# Minibinder mutations against a DUF2384 domain-containing protein

The target was a DUF2384 domain-containing protein from Sphingomonadales.

Target sequence: MTTQTPDAATTPTPARTAPGRRFTPRNAVRLAPDAAERQGRVTRLAIEALGASAAILFLNSEHDGLSDRPLPLATASEDGLQSVLRLLEPAAA

Starting binder sequence: SLLQMKFDAATDAFNRYKAAVEAGASPAVLNRKYRRYVKRADETEGRIKSLEAAGLADDEVKRIHSQFAFLEQRFAQLLMSNR

Predicted starting complex, target first:
Amino acid sequence: MTTQTPDAATTPTPARTAPGRRFTPRNAVRLAPDAAERQGRVTRLAIEALGASAAILFLNSEHDGLSDRPLPLATASEDGLQSVLRLLEPAAA
Amino acid sequence: SLLQMKFDAATDAFNRYKAAVEAGASPAVLNRKYRRYVKRADETEGRIKSLEAAGLADDEVKRIHSQFAFLEQRFAQLLMSNR
Repeated sequence: MTTQTPDAATTPTPARTAPGRRFTPRNAVRLAPDAAERQGRVTRLAIEALGASAAILFLNSEHDGLSDRPLPLATASEDGLQSVLRLLEPAAA
Repeated sequence: SLLQMKFDAATDAFNRYKAAVEAGASPAVLNRKYRRYVKRADETEGRIKSLEAAGLADDEVKRIHSQFAFLEQRFAQLLMSNR
């Protein structure tokens, strides 16, 4: 680094903004609380139903009867979540 | 509180899964770690929903609900990025 900021070299404080460091904004996207909950819930239920490898594939693949892949669909709305849950579970309750 | 205890257990399970991912753990180890997270997160969600349904969602419950939603997002993103 050509910048000679002794404060930056001797303190971790400059690291909070990380001069010269870049993060991809996509990694830090924060969902609304309800959307985050739906994303986690559909993920957990898929893992329980299918195991992790099959769940990841299921959540990110197109399926007949769904307007989008399960993960983005469930994340986007309660109706989307319910559509995915019907595929993971019989219509018993 | 019971809810705080359940949320703390879910947080611990997530941290153990994350550490296993960062260590390059085998698929079998990763399987055990995320299944433990799934169990603890389900218990936390169940408690939150029970309290909300009973009209008992005070400021602590609302705060934990927000924190739990964030934890769940982090878990899903980590799982998907790790394959």

All structures and binding effects here were computed, and confirming them would take experiments.

## The middle of binder helix 3

Ala69Leu changed an alanine on binder helix 3 that only grazed target Pro33, Ala36 and Glu37. For this variant, we'd expect stronger binding than for the starting design. Leucine sat against all three residues, probably filling space that a methyl group left empty. Binder Phe70 also met target Arg30, while binder His65 lost its hydrogen bond to target Glu37. This variant became the template, meaning the best design so far and the one on which further mutations were made.

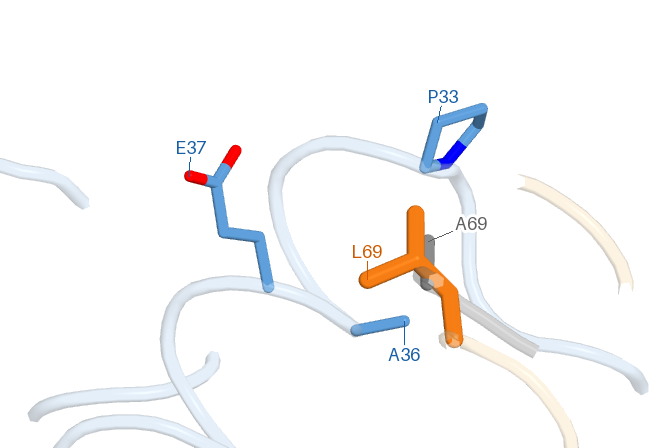
Ala69Leu is shown with the old side chain in gray, the new one in orange, and target Pro33, Ala36 and Glu37 in blue. In every panel, a dashed line is a polar contact in that particular model; the description keeps to bonds found in a majority of the models.

Glu72Gln removed the charge from a side chain that lay against target Gly40 and Arg44 and formed a salt bridge with the arginine. In simulations of the complex, the variant was predicted to bind less favorably than the template. Glutamine still touched Gly40 but offered Arg44 only a hydrogen bond. Since the two side chains are nearly the same size, the missing charge was the likely cause.

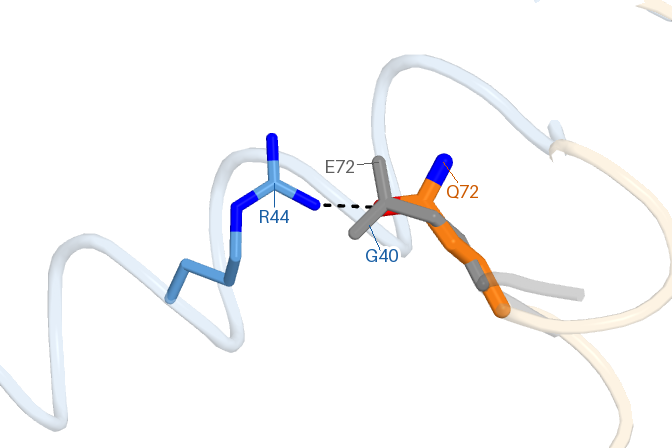
Glu72Gln is shown beside target Gly40 and Arg44.

Glu72Val+Phe75Tyr replaced the same glutamate along with a phenylalanine that rested on target Thr43 and Ile47. The predicted interaction lost much of the template's strength. The variant could not be placed reliably on the target, so its contacts were unknown. Valine cannot form a salt bridge, and tyrosine adds a hydroxyl to a largely nonpolar contact, so either could have contributed.

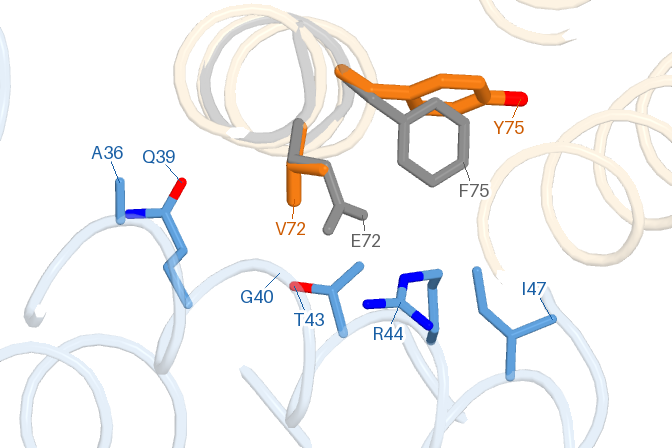
Glu72Val+Phe75Tyr is laid onto the template's pose, near target Gly40, Thr43, Arg44 and Ile47.

Arg74Asp+Ala76Thr changed an arginine with no steady partner on the target and an alanine that touched target Gln39. Expected binding was much stronger than the template's. Asp74 formed a salt bridge with target Arg30, while Thr76 kept Gln39, reached target Leu71 and hydrogen-bonded to target Thr43. Binder Tyr34 also gained a hydrogen bond to the backbone of target Ala52, and binder Gln73 met target Ala36. Both the charge pairing and the closer fit plausibly helped, and the two mutations entered the template together.

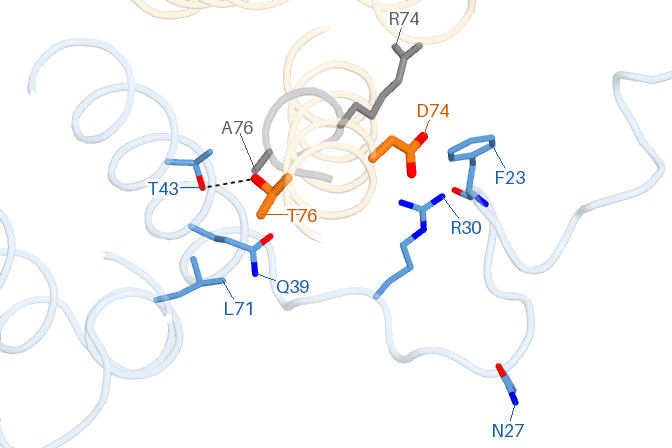
Arg74Asp+Ala76Thr is shown with target Arg30, Gln39, Thr43 and Leu71.

Leu69Ile+Phe75Lys altered the leucine covering target Pro33, Ala36 and Glu37 and the ring lying on target Thr43 and Ile47. Modelled binding was far less favorable than the template's, and no dependable arrangement of the complex emerged. A charged lysine would probably suit the Ile47 surface poorly, but isoleucine's different branching could also have mattered.

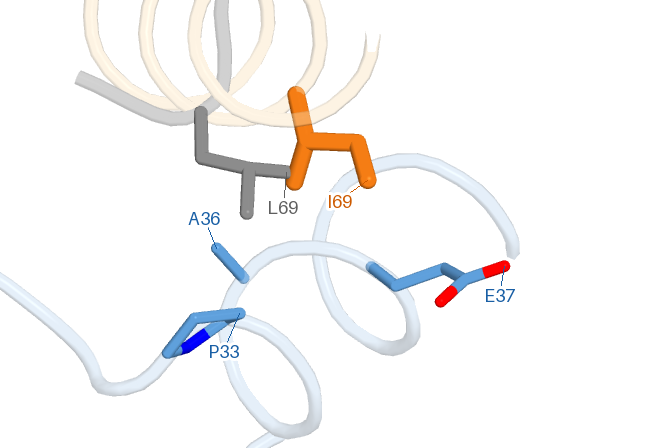
Leu69Ile is shown against target Pro33, Ala36 and Glu37.

## The charged patch and the neighboring helix 3 contacts

Lys49His, on binder helix 2, replaced a lysine that paired with target Glu37 but also sat near the positive charge of target Arg41. The computed interaction lost strength against the template. Histidine only brushed Glu37, and binder Glu45 lost its salt bridge to Arg41. Losing these ion pairs apparently cost more than any relief from repulsion returned.

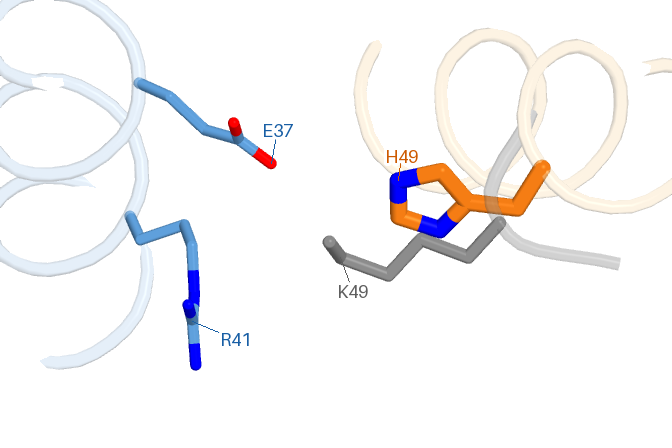
Lys49His is shown near target Glu37 and Arg41.

Leu69Phe+Met80Ser enlarged the residue over target Pro33, Ala36 and Glu37 and shortened a methionine nestled against target Ile56, Leu59 and Leu71. We'd expect this variant to bind far more weakly than the template. Its position on the target was too uncertain to assign contacts. A small, polar serine seemed a poor match for that hydrophobic cluster, though its effect could not be separated from the phenylalanine's.

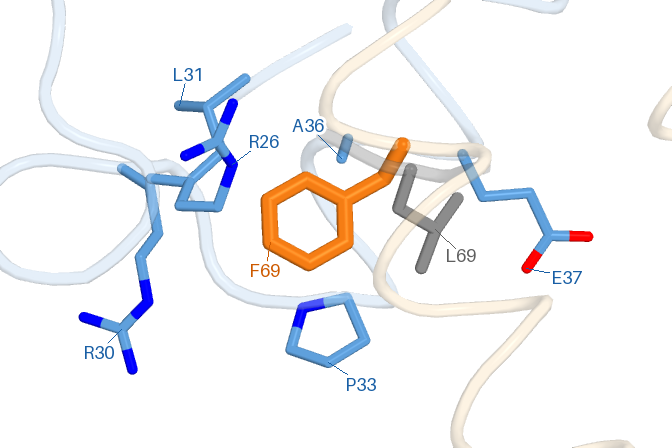
Leu69Phe is shown among target Arg30, Leu31, Pro33, Ala36 and Glu37.

Asp74Glu+Thr76Asn changed the aspartate paired with target Arg30 and the threonine contacting target Gln39, Thr43 and Leu71. In complex with the target, the variant was predicted to bind less favorably than the template. Glu74 had the same charge but found no lasting partner. Asn76 retained Gln39 and the Thr43 hydrogen bond but missed Leu71, and binder Phe75 came off Thr43. Side-chain shape seemed to matter even where the chemistry was similar.

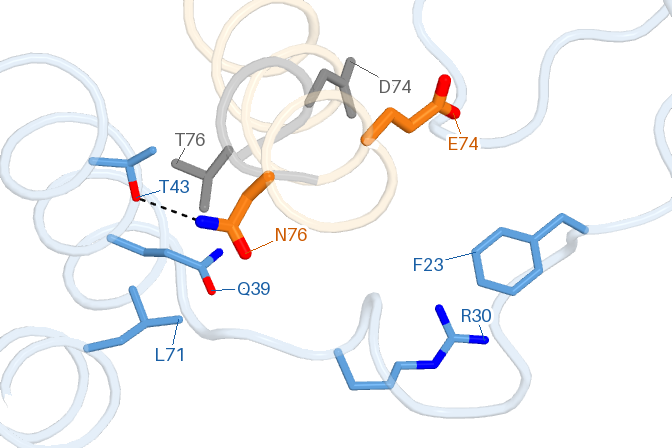
Asp74Glu+Thr76Asn is shown with target Arg30, Gln39, Thr43 and Leu71.

Thr76Ser took just a methyl group from that threonine, next to target Gln39, Thr43 and Leu71. The predicted interaction fell far below the template's in strength. Serine preserved the Gln39 contact and the Thr43 hydrogen bond, yet both it and binder Met80 lost touch with Leu71. The hydrogen bond alone was evidently insufficient, and the methyl probably held the local nonpolar packing together.

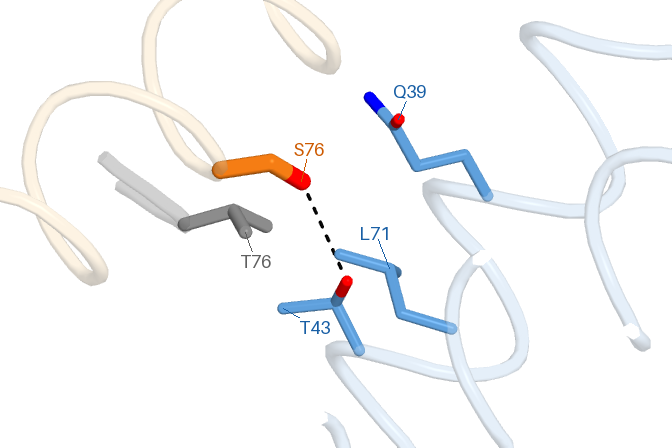
Thr76Ser is shown beside target Gln39, Thr43 and Leu71.

Glu45Tyr+Lys49Asp replaced a glutamate that bridged to target Arg41 and Arg44, close to the like-charged target Glu37, and the lysine paired with Glu37. Binding was expected to be weaker than the template's. Tyrosine lay across all three residues and hydrogen-bonded to Glu37, while Asp49 made no consistent contact. The added packing presumably did not repay the lost salt bridges.

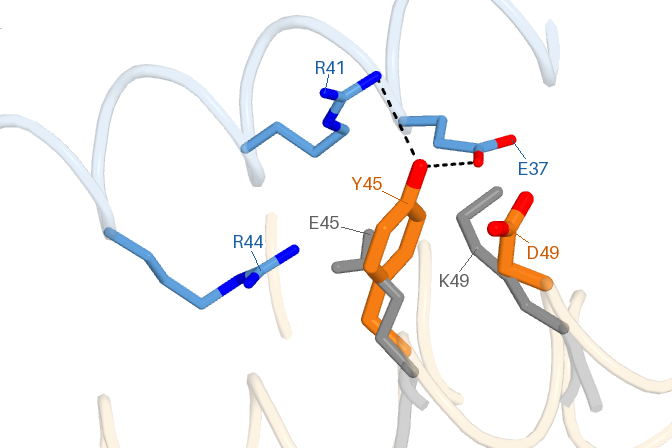
Glu45Tyr+Lys49Asp is shown with target Glu37, Arg41 and Arg44.

Gln73Tyr changed a glutamine that touched target Leu31 and Ala36 and hydrogen-bonded to the Leu31 backbone. Computed binding was much less favorable than the template's. Tyrosine still leaned on Leu31 but gave up both the hydrogen bond and Ala36. A bulky, rigid ring probably could not put its polar group where the amide had been.

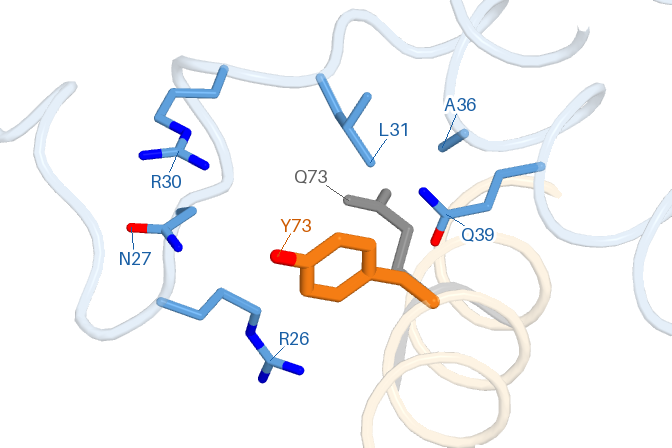
Gln73Tyr is shown among target Arg30, Leu31, Ala36 and Gln39.

Asp42Arg+Glu45Ile replaced two acids that both formed salt bridges with target Arg44. Asp42 also sat near the negative charge of target Glu48, and Glu45 paired with target Arg41. The modelled interaction weakened relative to the template. Arg42 made a salt bridge with Glu48, but Ile45 only skimmed target Glu37 and Arg44. Binder Tyr34 lost its backbone hydrogen bond, and binder Lys49 no longer sat near Arg41. The new ion pair seemed a poor trade for the old ones.

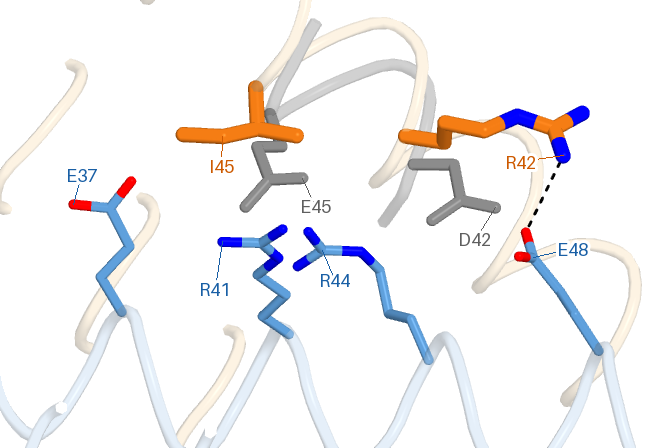
Asp42Arg+Glu45Ile is shown with target Glu37, Arg41, Arg44 and Glu48.

Glu45Ser+Leu69Phe altered the partner of target Arg41 and Arg44 together with the leucine on target Pro33, Ala36 and Glu37. Here we'd expect much weaker binding than the template's. Phenylalanine kept leucine's neighbors, but serine hardly reached Arg44. Binder Lys49 lost its bridge to Glu37, and binder Glu72 lost its packing against Arg44. That suggested a disrupted charge network, to which either mutation could have contributed.

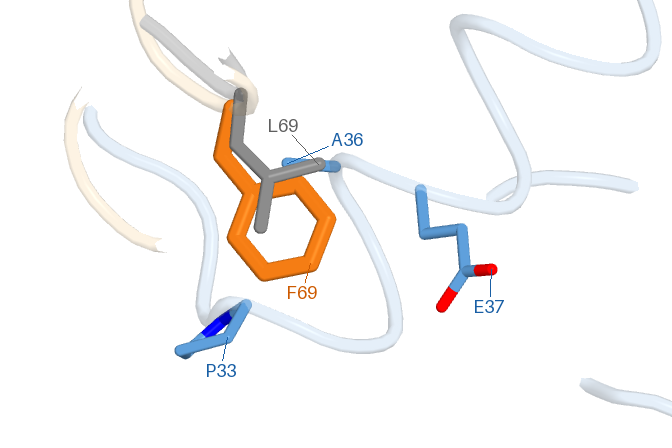
Leu69Phe is shown against target Pro33, Ala36 and Glu37.

Lys18Phe+Gln73Leu changed a helix 1 lysine with no regular target contact and the glutamine bonded to the backbone of target Leu31. Simulations of the complex predicted less favorable binding than the template's. Phe18 reached target Arg22 and Phe23, and binder Phe14 also met Phe23. Leu73 touched target Leu31 and Ala36 without the hydrogen bond, while binder Thr76 and Met80 left target Leu71. The new aromatic contacts apparently did not offset the losses along helix 3.

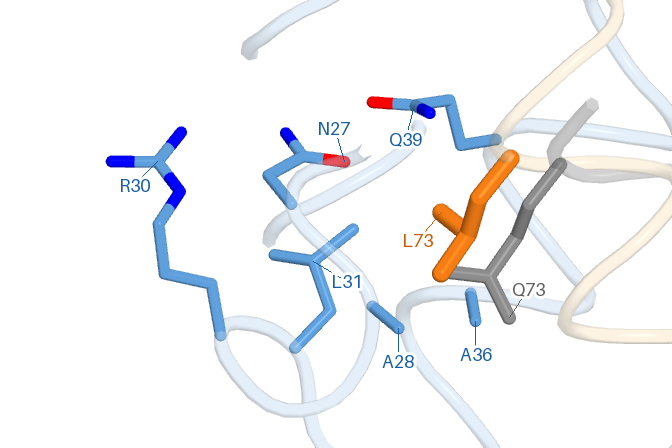
Gln73Leu is shown among target Arg30, Leu31, Ala36 and Gln39.

Leu69Val shortened the side chain spanning target Pro33, Ala36 and Glu37. The interaction was predicted to lose a great deal of strength against the template. Valine covered Pro33 and Ala36 but not Glu37, which binder Glu45 now touched. Binder Glu72 lost its packing against target Arg44, and binder Thr76 and Met80 lost target Leu71. The shorter, beta-branched residue may have changed how the whole helix was seated.

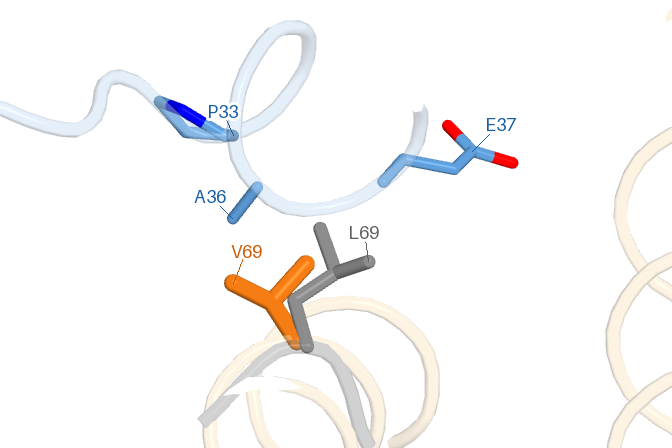
Leu69Val is shown beside target Pro33, Ala36 and Glu37.

Glu45Leu put a nonpolar residue in place of the acid paired with target Arg41 and Arg44. Expected binding was far weaker than the template's. Leucine made only glancing contact with target Glu37 and Arg44. Binder Tyr34 lost its hydrogen bond to target Ala52, and binder Lys49 was no longer close to Arg41. As a single mutation, this was the clearest sign that the glutamate's salt bridges outweighed any repulsion from Glu37.

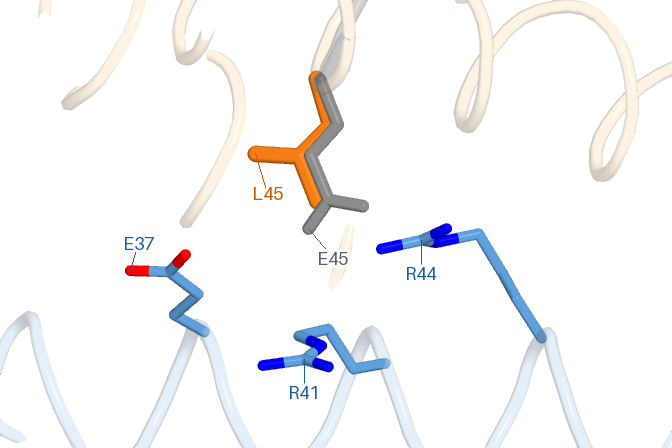
Glu45Leu is shown near target Glu37, Arg41 and Arg44.

## The surface around target Ile47, Ala52 and Ile56

Leu78Phe+Leu79Ile changed two leucines, the first with no stable target contact and the second lying against target Ile47 and Ile56. Modelled binding was less favorable than the template's. Phe78 found no partner either, Ile79 kept only Ile56, and binder Val38 lost contact with target Glu48. Leucine's shape at position 79 probably spanned the two isoleucines better, although an effect of Phe78 could not be excluded.

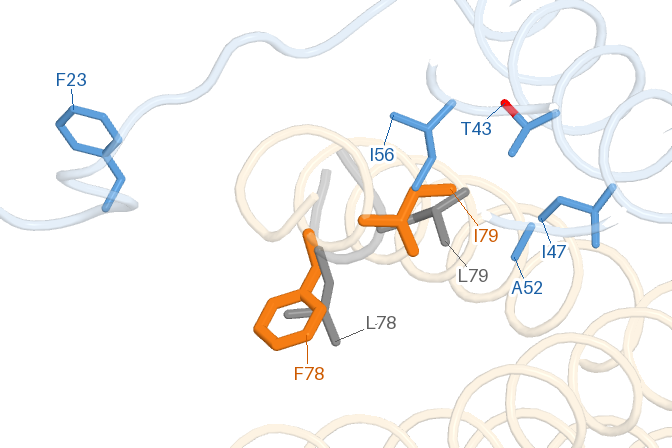
Leu78Phe+Leu79Ile is shown with target Thr43, Ile47, Ala52 and Ile56.

Asn82Gln+Arg83Gln altered the binder's C-terminal tail, where the asparagine had no steady contact and the arginine just brushed target Ile56. The predicted interaction gained strength over the template. Gln83 settled against Ile56 and Gln82 touched it lightly, so the tail may have covered this hydrophobic residue better. Both mutations were carried forward.

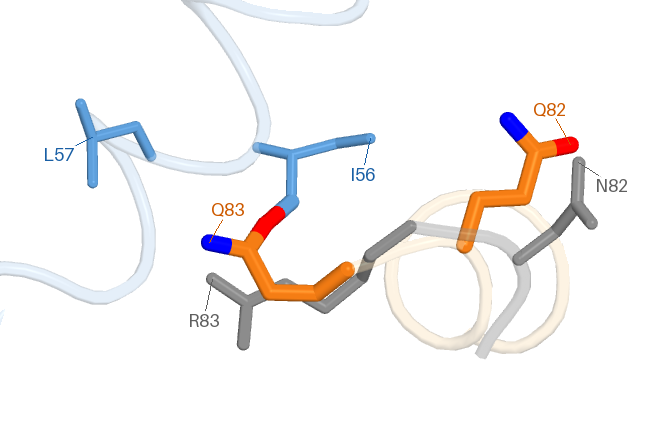
Asn82Gln+Arg83Gln is shown beside target Ile56 and Leu57.

Tyr34Ala+Gln82Val replaced a tyrosine that contacted target Ile47 and Ala52 and hydrogen-bonded to the Ala52 backbone, along with the glutamine grazing target Ile56. For this variant, we'd expect stronger binding than the template's. Ala34 retained Ile47, and Val82 sat against Ile56. Binder Asn31 and Arg35 gained hydrogen bonds to the backbones of target Ala52 and Glu48, respectively, while binder Ala41 and Thr76 lost packing against target Arg44 and Thr43. Removing the ring may have let helix 2 resettle, and valine likely suited Ile56, but neither mutation was tested alone. Both were kept.

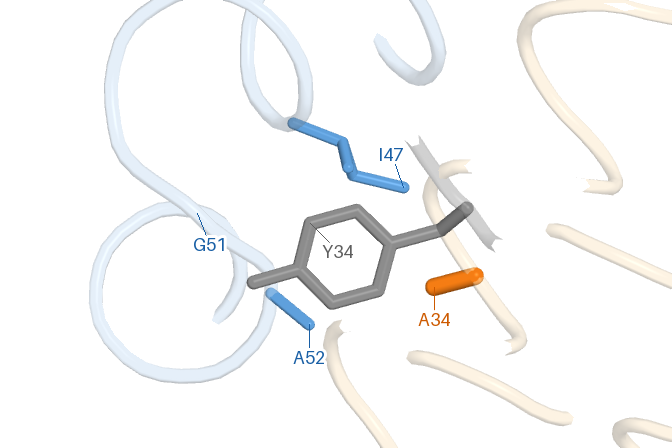
Tyr34Ala is shown with target Ile47, Gly51 and Ala52.

## The whole interface

The best design overall was Tyr34Ala+Ala69Leu+Arg74Asp+Ala76Thr+Asn82Val+Arg83Gln relative to the start. It was predicted to bind far more strongly than the starting design, and its interface was modelled with confidence.

Final binder sequence: SLLQMKFDAATDAFNRYKAAVEAGASPAVLNRKARRYVKRADETEGRIKSLEAAGLADDEVKRIHSQFLFLEQDFTQLLMSVQ

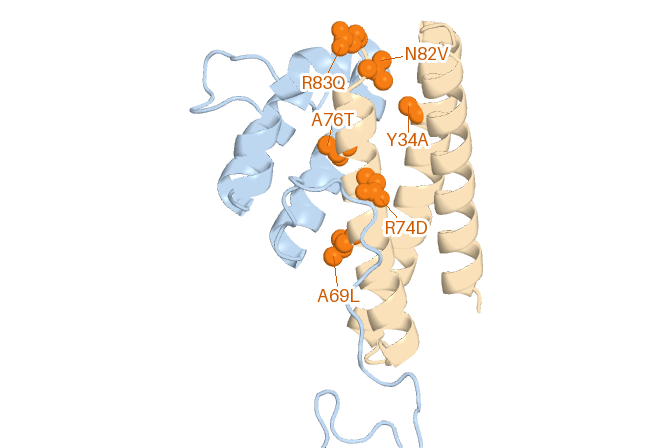
The final complex is shown with the target in pale blue, the binder in pale orange and the side chains that differ from the start as orange spheres.

The predictions favored a closely fitted nonpolar face on binder helix 3. Leu69 covered target Pro33, Ala36 and Glu37, Phe75 and Leu79 shared target Ile47, and Met80 reached target Ile56, Leu59 and Leu71. Two binder positions did best combining packing with a hydrogen bond: Gln73 at the backbone of target Leu31, and Thr76 between target Thr43 and Leu71.

Around target Arg44, they favored acids at binder positions 42, 45 and 72, with Lys49 facing target Glu37. At the edge, a small residue at binder position 34 and a neutral tail with Val82 on target Ile56 did well, though only as parts of double mutations. The same caution applied to binder Asp74, whose salt bridge to target Arg30 was not among the final design's contacts.

The changes to avoid, as far as these predictions went, were removing the acids around target Arg44, shortening binder Leu69 or Thr76, and replacing the amide of binder Gln73. Even conservative swaps such as leucine to valine or threonine to serine carried large predicted costs on this surface.